Client: The target is a class IV aminotransferase from Bacteroidota.

Target sequence: MRILETIQIQNGEILQISYHQARMNAARKQLWQCDNVIDLASTLVVPVEHQNGIVRCRVVYQQEIEEIQFIPYQWKNIRSIKVVEAPPIDYAIKWLERDAFTQLLQENPEVDELIITQNGWVSDATIANLAFWDGKQWLTPNTPLLKGTKRQYLLDTNQIAEKAIKVEDLKHFEKVCLINTFRDLSHEDAISL

Starting minibinder sequence: EKEEEEEDEFLDSLRRIKRGIKKLIKDLEEKDGDSPENKEFIEILREILMKIKKVLIDYYDGI

A model of the two together, with the target as the first chain:
Amino acid sequence: MRILETIQIQNGEILQISYHQARMNAARKQLWQCDNVIDLASTLVVPVEHQNGIVRCRVVYQQEIEEIQFIPYQWKNIRSIKVVEAPPIDYAIKWLERDAFTQLLQENPEVDELIITQNGWVSDATIANLAFWDGKQWLTPNTPLLKGTKRQYLLDTNQIAEKAIKVEDLKHFEKVCLINTFRDLSHEDAISL
Amino acid sequence: EKEEEEEDEFLDSLRRIKRGIKKLIKDLEEKDGDSPENKEFIEILREILMKIKKVLIDYYDGI
């Protein structure tokens, strides 16, 4: 099964590469017991045509890297979100196949995104982790489907804190922010609850 | 640069097609969603929509 890293290139600079390297190392060790490191910093050569603006770098791999793509990134305004209880989703590793998320969005066509819950516990959106504003601080579920690289950075820098969040707790939060490689923690981009 | 512009146009076209298909499904369901012919057509439209959504969600994914 193929695995993905999605990396932001900003004006030719590879952002947060150490977090992506760590996630790749962990996945390769878990699945194939590979202890050797494929160094992303020396492997990723940003093409000359991608030296400006925001670019999405896709690294598709298994034991070895199979594909590297650079694709200009377009921001998507996400303005509506809805709570959806879903059957178990196995996504603790960033699998290339994401059909479970696509199916959930298909079943809920009236909204831009979802707050996915697992047995009543809040987890992730389809393309991002979630951070909730309680009026004083940003809190992220301690039960993500996937431990995102931006999520980990925000935890490491004390910008968000983990919390066990149930569906019924959501009424106590003012807004939710989608956080991922391309989406920073932001009051302006957050969706009112 | 030329390849970047073509990809942007492709994604914009997919978004427009997605919106058009969603509107068509809604219109069909509101007018005569129970007819066997419309149910079959709506099912085909939903399959196409699923494939378009798969491409778009994979594009916007950054978790």

Consultant: All structures and effects described here are computed predictions for the binding interface, not measurements.

Client: What does Y60R+I63A do to the binder?

Consultant: It gives a predicted loss. Position 60, in the binder's second helix, trades an aromatic ring for a positive charge, and position 63, in its terminal loop, shrinks. Neither this variant nor the starting design docks reliably, so contacts cannot explain the difference. The starting design remains the current lead.

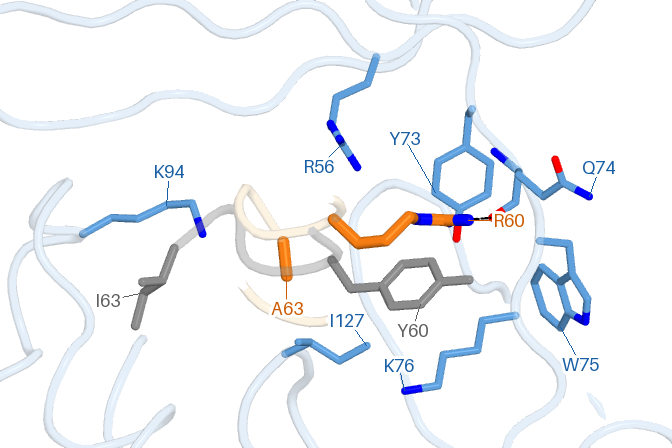
Y60R+I63A near target Arg56, Lys76 and Ile127, with the old binder laid onto the new pose; old side chains are gray, new ones orange and target residues blue. The close-ups each come from a single predicted structure, whose polar contacts are dashed; the description keeps to bonds found in a majority of the models.

Client: What about D61E?

Consultant: The modelled interaction gets weaker. Glutamate keeps the negative charge in the terminal loop and reaches one carbon farther, but the binder's placement stays too uncertain to say why that matters. It is not kept.

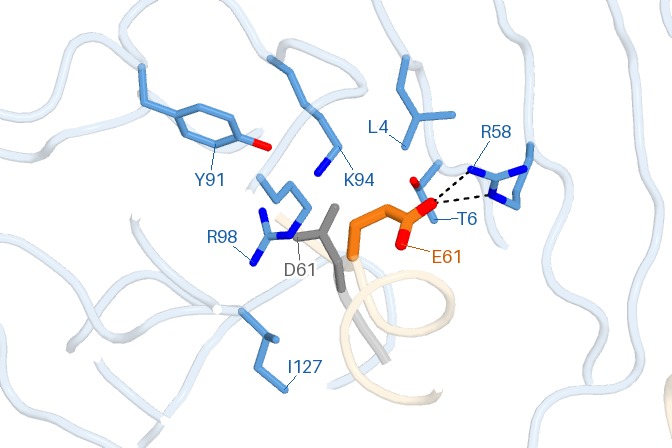
D61E with target Arg58, Lys94 and Arg98.

Client: How does K22R+R46M+Y60F fare?

Consultant: The prediction is essentially unchanged. Some contacts do emerge: Arg22 in the binder's first helix rests against target Pro109, while in the second helix Met46 grazes target Gln106 and Phe60 lies against target Lys76. They bring no overall advantage, so the current lead stays.

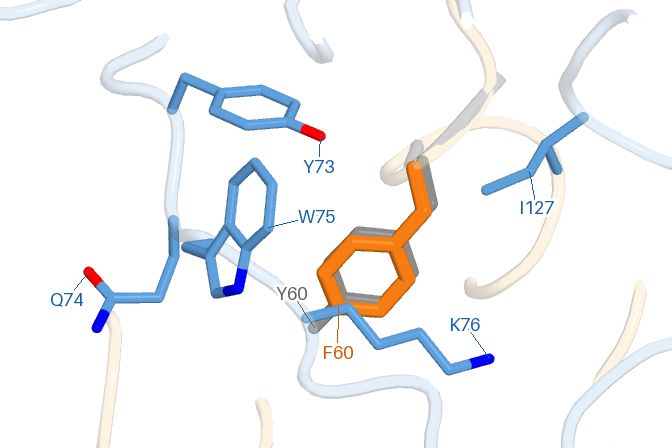
Y60F with target Tyr73, Gln74 and Lys76.

Client: And D61Y?

Consultant: A loss is predicted. The loop exchanges a small acid for a large, neutral ring, again without a trustworthy binding position to interpret. Binder Asp61 stays.

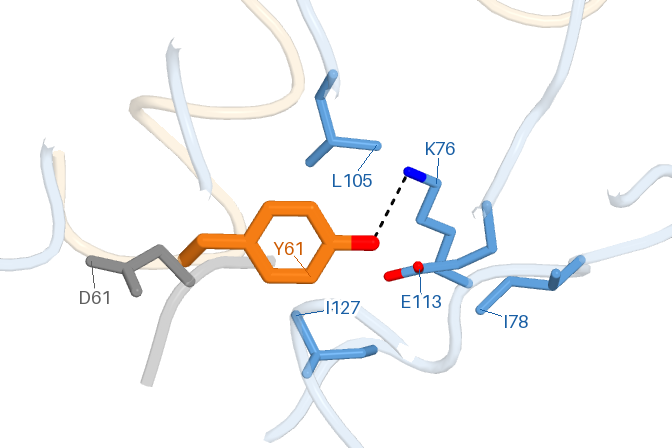
D61Y near target Lys76, Leu105 and Ile127, with the old binder laid onto the new pose.

Client: What happens with E4S+Y59F+Y60M?

Consultant: This weakens the modelled interaction. It removes a charge from the binder's first helix and both tyrosine hydroxyls from the end of the second. The docking is unresolved, and no single substitution can be blamed. The set is dropped.

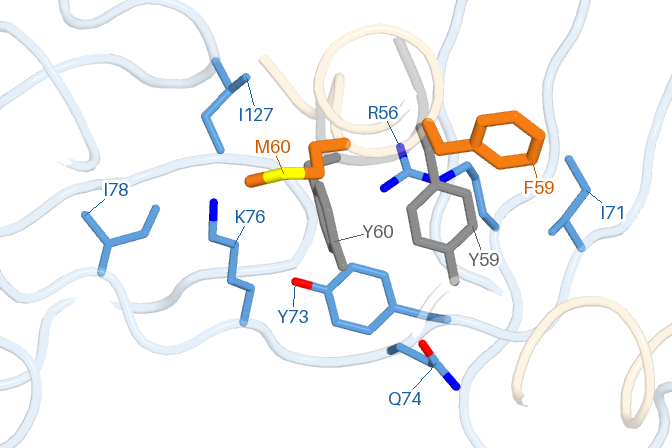
Y59F+Y60M with target Arg56, Tyr73, Gln74 and Lys76.

Client: How about D12T+Y60Q+G62K?

Consultant: The result is a predicted loss. The first helix loses an acid, the second loses a ring, and a flexible loop glycine becomes lysine. There are no dependable contacts to account for the outcome, and none of these is kept.

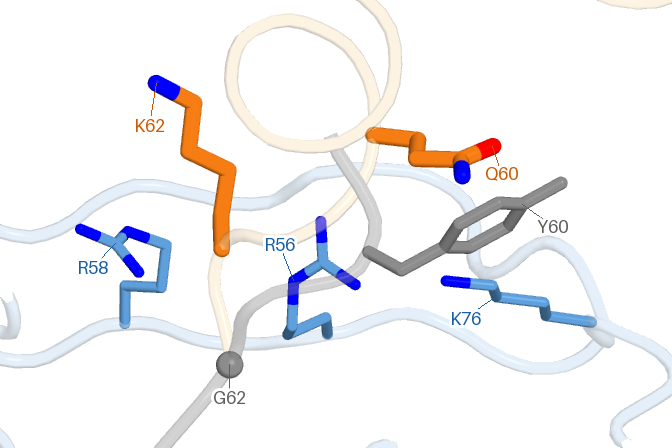
Y60Q+G62K near target Arg56, Arg58 and Lys76, with the old binder laid onto the new pose.

Client: What does R46N+I57Q+I63Q give?

Consultant: The modelled interaction holds about level. Neutral amides replace an arginine and an isoleucine in the second helix, along with the terminal isoleucine. The binder still has no settled position, so this says little about what those sites prefer. The current lead is unchanged.

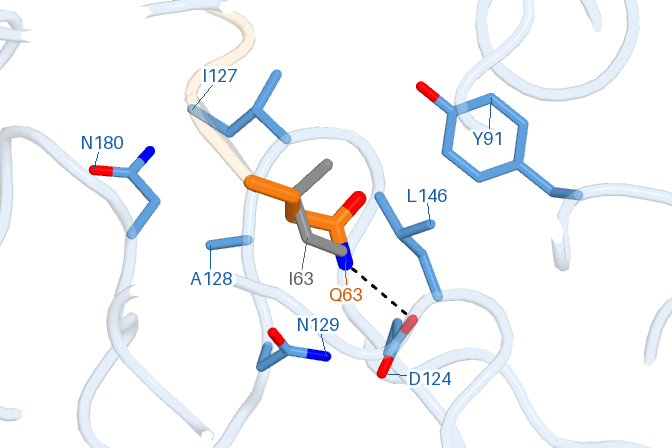
I63Q with target Asp124, Ile127, Asn129 and Leu146.

Client: And M50Y?

Consultant: That brings a large predicted gain. The binder now docks with confidence. Tyr50, in its second helix, hydrogen-bonds to target Asp99 and packs against Thr102, Gln103 and Gln106 along a target helix. Tyrosine offers a broad, rigid ring tipped with a hydroxyl, whereas methionine is flexible and cannot donate a side-chain hydrogen bond. That pairing of surface and polarity probably anchors the binder. This variant becomes the current lead.

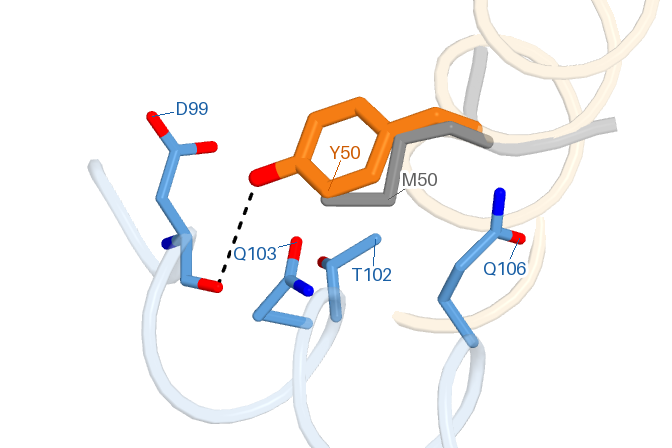
M50Y with target Asp99, Thr102, Gln103 and Gln106.

Client: What comes of Y50N+Y59S?

Consultant: The modelled interaction gets much weaker. Reliable docking disappears as both binder rings give way to small polar groups. Besides the Tyr50 contacts, the current lead has Tyr59 packing against target Arg56 and Gln74 and hydrogen-bonding to the backbone of target Pro72 and Gln74. This variant alone cannot separate the two effects, and both tyrosines stay.

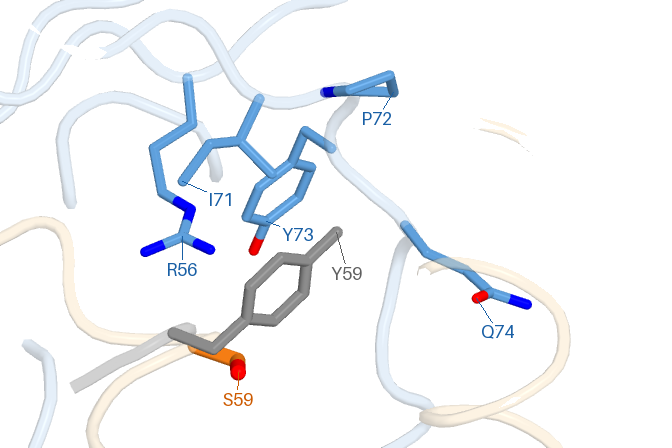
Y59S with target Arg56, Pro72, Tyr73 and Gln74.

Client: And Y50N by itself?

Consultant: It also gives a large predicted loss. This substitution is enough to unsettle the whole complex, so the previous result tells us little about Ser59. Asparagine can form hydrogen bonds, but it is probably too short to reach target Asp99 while covering Thr102, Gln103 and Gln106. Binder Tyr50 is retained.

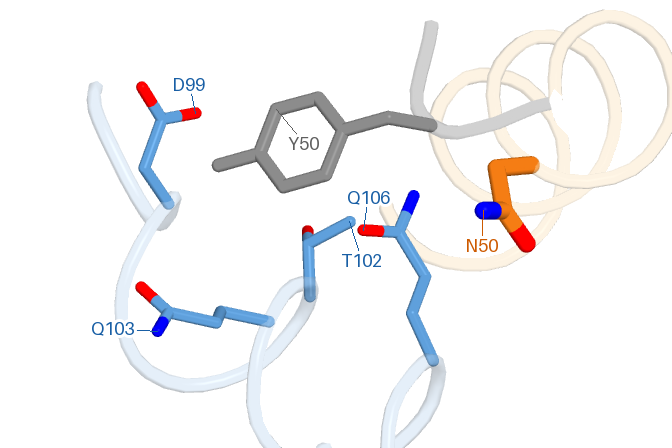
Y50N with target Asp99, Thr102, Gln103 and Gln106.

Client: What is the effect of E7V+I57L?

Consultant: The modelled interaction gets stronger. In the binder's first helix, Glu7 only brushes target Ile71 and Pro72, whereas Val7 packs against Pro72, a natural partner for a nonpolar side chain. In the second helix, Leu57 keeps isoleucine's contacts with target Phe101 and Thr126, gives up Leu105 and adds Thr102 and Ile127. Binder Glu3 also picks up a hydrogen bond to target His50 and contact with Pro72. Better nonpolar fit is a plausible cause, though neither substitution can take the credit alone. Both enter the current lead.

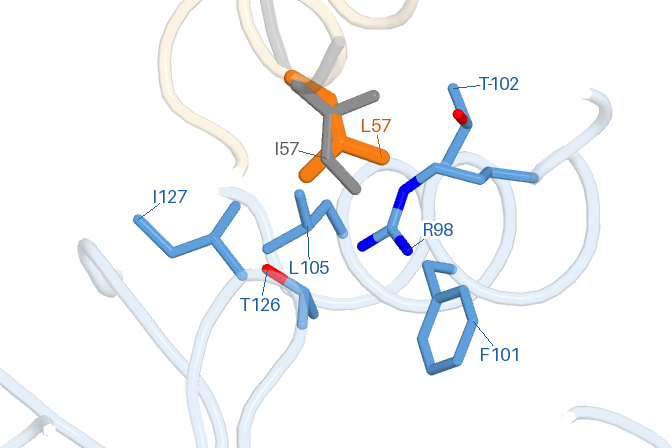
I57L with target Phe101, Thr102, Leu105, Thr126 and Ile127.

Client: What about Y50E+D61I+I63W?

Consultant: A large loss is predicted, and the binder no longer settles in place. Glu50 brings a negative charge to the position that bonded with target Asp99. Ile61 cannot make the salt bridges that binder Asp61 forms with target Lys94 and Arg98. Trp63 is much bulkier than the isoleucine nestled against target Asp124, Ala128, Asn129 and Leu146. Any of these could contribute, and all are discarded.

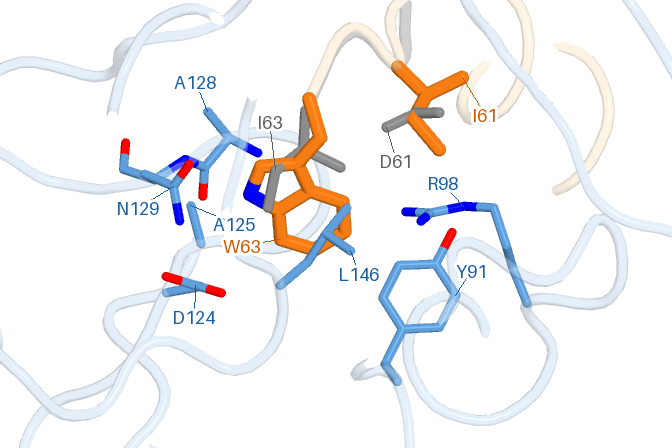
D61I+I63W with target Arg98, Asp124, Asn129 and Leu146.

Client: How does I63K do?

Consultant: There is no appreciable predicted change. Binder Lys63 keeps the backbone hydrogen bond to target Arg23 and the packing against Ala128, Asn129 and Leu146. It adds a salt bridge to target Asp124 and a hydrogen bond to the Ala125 backbone, while its backbone pairing shifts from target Ile127 to Thr149. Elsewhere, binder Asp58 pairs with target Arg98, but binder Lys18 comes close to the similarly charged target Lys76. The cost of drawing a charge out of water may offset the new bonds. The current lead keeps Ile63.

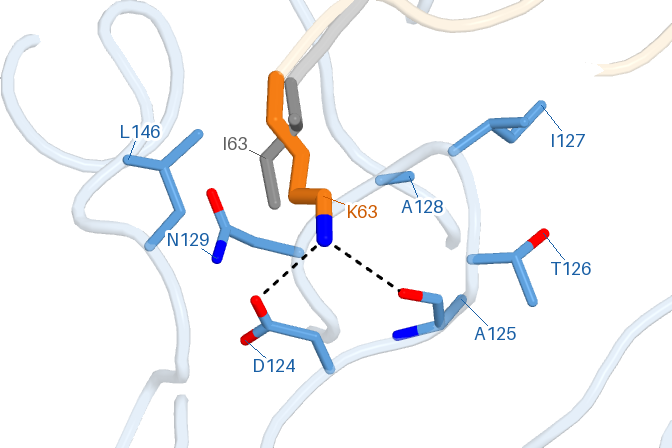
I63K with target Asp124, Ala125, Asn129 and Leu146.

Client: And D61G+I63K?

Consultant: Here the modelled interaction weakens sharply. Binder Lys63 makes much the same contacts as it does on its own, where it is neutral, so the evidence points to D61G. Glycine loses the salt bridges to target Lys94 and Arg98 and only skims the nearby surface. The likely cause is leaving those positive charges without Asp61, perhaps helped by a looser loop. The variant is not kept.

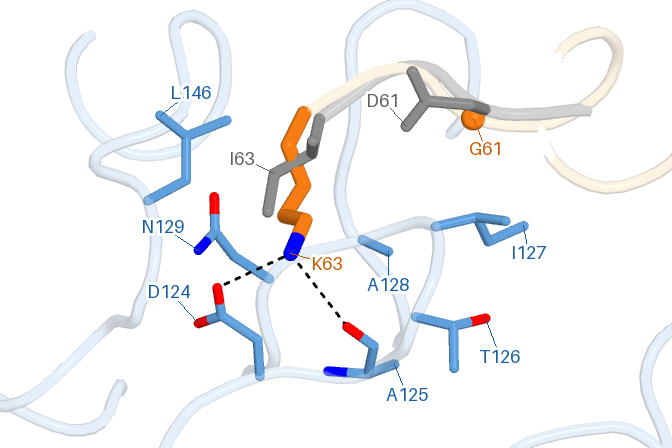
D61G+I63K with target Asp124, Ile127, Asn129 and Leu146.

Client: What does D8H+Y59H+I63K do?

Consultant: It produces a predicted gain. In the binder's first helix, Asp8 hydrogen-bonds to target Gln74; His8 instead lies against Gln74 and bonds to the target's Tyr73 backbone, while binder Asp12 gains a bond to Gln74. Binder His59 keeps tyrosine's packing against target Arg56 and Tyr73 and its bond to the Gln74 backbone, but loses the bonds to Pro72 and Arg56. Binder Lys63 again pairs with target Asp124.

Since I63K alone is neutral, the histidines probably matter, separately or in combination with it. Their compact polar rings may suit this exposed stretch of target backbone. All three substitutions join the current lead.

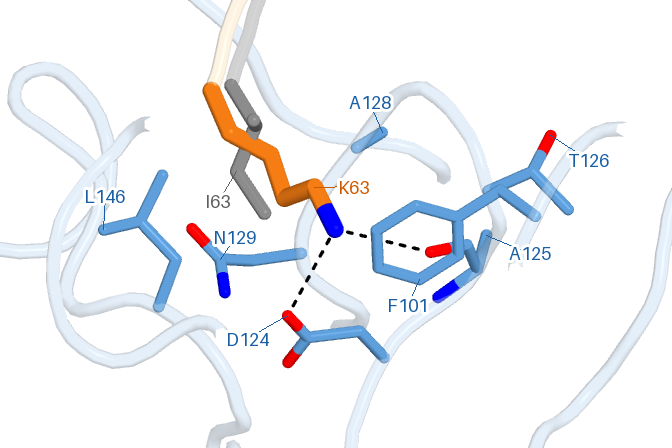
I63K with target Asp124, Ala125, Asn129 and Leu146.

Client: How about E3P+D58L?

Consultant: The predicted interaction is weaker. Pro3, near the start of the binder's first helix, removes a negative charge close to target Glu49 but loses most of the packing against target Pro72. In the second helix, Asp58 forms salt bridges with target Arg56, Arg58 and Arg98. Leu58 keeps the backbone bond to Arg56 and touches Arg98, but cannot balance their charge. That seems the likelier cause, though it is not isolated. Neither substitution is kept.

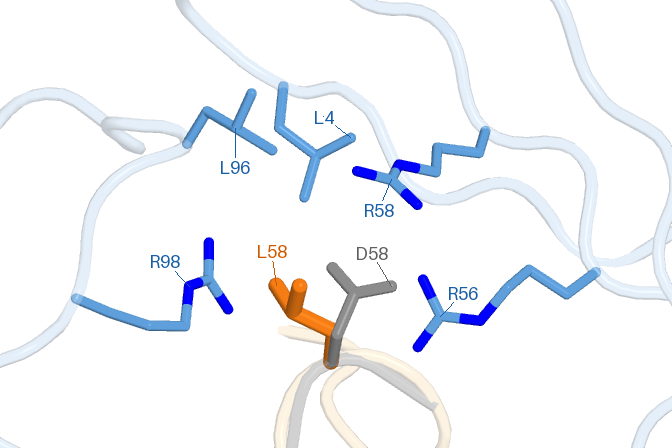
D58L with target Arg56, Arg58 and Arg98.

Client: What happens with E40R?

Consultant: The prediction barely moves. Position 40, in the binder's second helix, makes no lasting contact with the target as either glutamate or arginine, which probably explains why reversing its charge matters so little. Binder His59 gains a backbone hydrogen bond to target Arg56, without a clear benefit. The current lead stays.

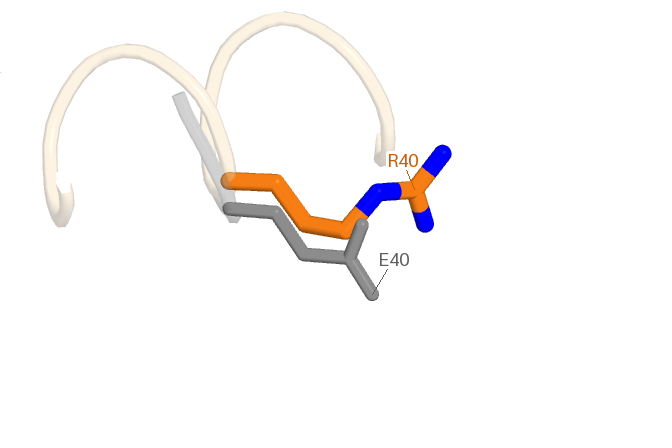
E40R, with no target residue close enough to be drawn.

Client: And E3N+V7A+Y50H?

Consultant: That causes a large predicted loss. Binder Asn3 only grazes target Pro72, and Ala7 keeps contact with Pro72 but loses target Ile71. At binder position 50, histidine still touches target Thr102 and hydrogen-bonds to Gln106, but loses the bonds to Asp99 and the packing against Gln103. Binder Lys22 and Lys53 also lose hydrogen bonds to the target's Pro109 backbone and Gln106, respectively. A ring too short to reach Asp99 fits the earlier results at position 50, although the other substitutions may contribute. The variant is dropped.

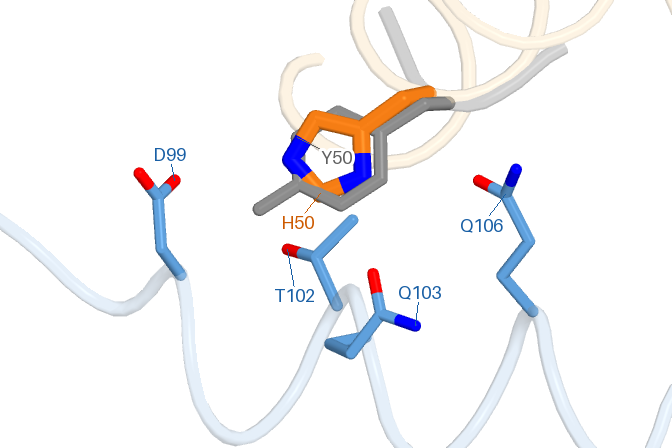
Y50H with target Asp99, Thr102, Gln103 and Gln106.

Client: Which design comes out best overall?

Consultant: The one carrying E7V+D8H+M50Y+I57L+Y59H+I63K. It shows a large predicted gain over the start and a confidently modelled interface.

Final sequence: EKEEEEVHEFLDSLRRIKRGIKKLIKDLEEKDGDSPENKEFIEILREILYKIKKVLLDHYDGK

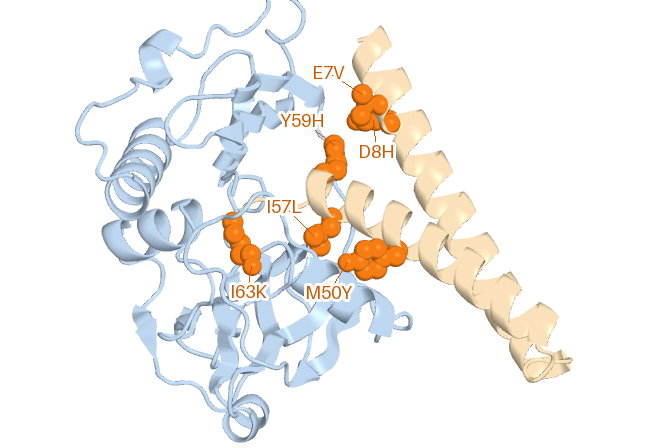
The final complex, with the target pale blue, the binder pale orange and side chains that differ from the start shown as orange spheres.

Client: What does this target want from a binder?

Consultant: Above all, the predictions favor tyrosine at binder position 50, spanning target Thr102, Gln103 and Gln106 and bonding to Asp99. They also favor acids at binder positions 58 and 61, the first facing target Arg56, Arg58 and Arg98, the second Lys94 and Arg98. The evidence is firmer for Asp61, where even glutamate fares worse in the poorly docked starting design.

With support only from combined substitutions, they favor nonpolar Val7 against target Pro72, Leu57 against target Phe101 and Ile127, and histidines at binder positions 8 and 59 along target Tyr73 and Gln74. Binder position 63 accepts isoleucine or lysine, and position 40 tolerates either charge.

The predictions argue against shorter or acidic side chains at position 50, against removing the negative charges at 58 and 61, and against assuming that an added salt bridge must strengthen binding.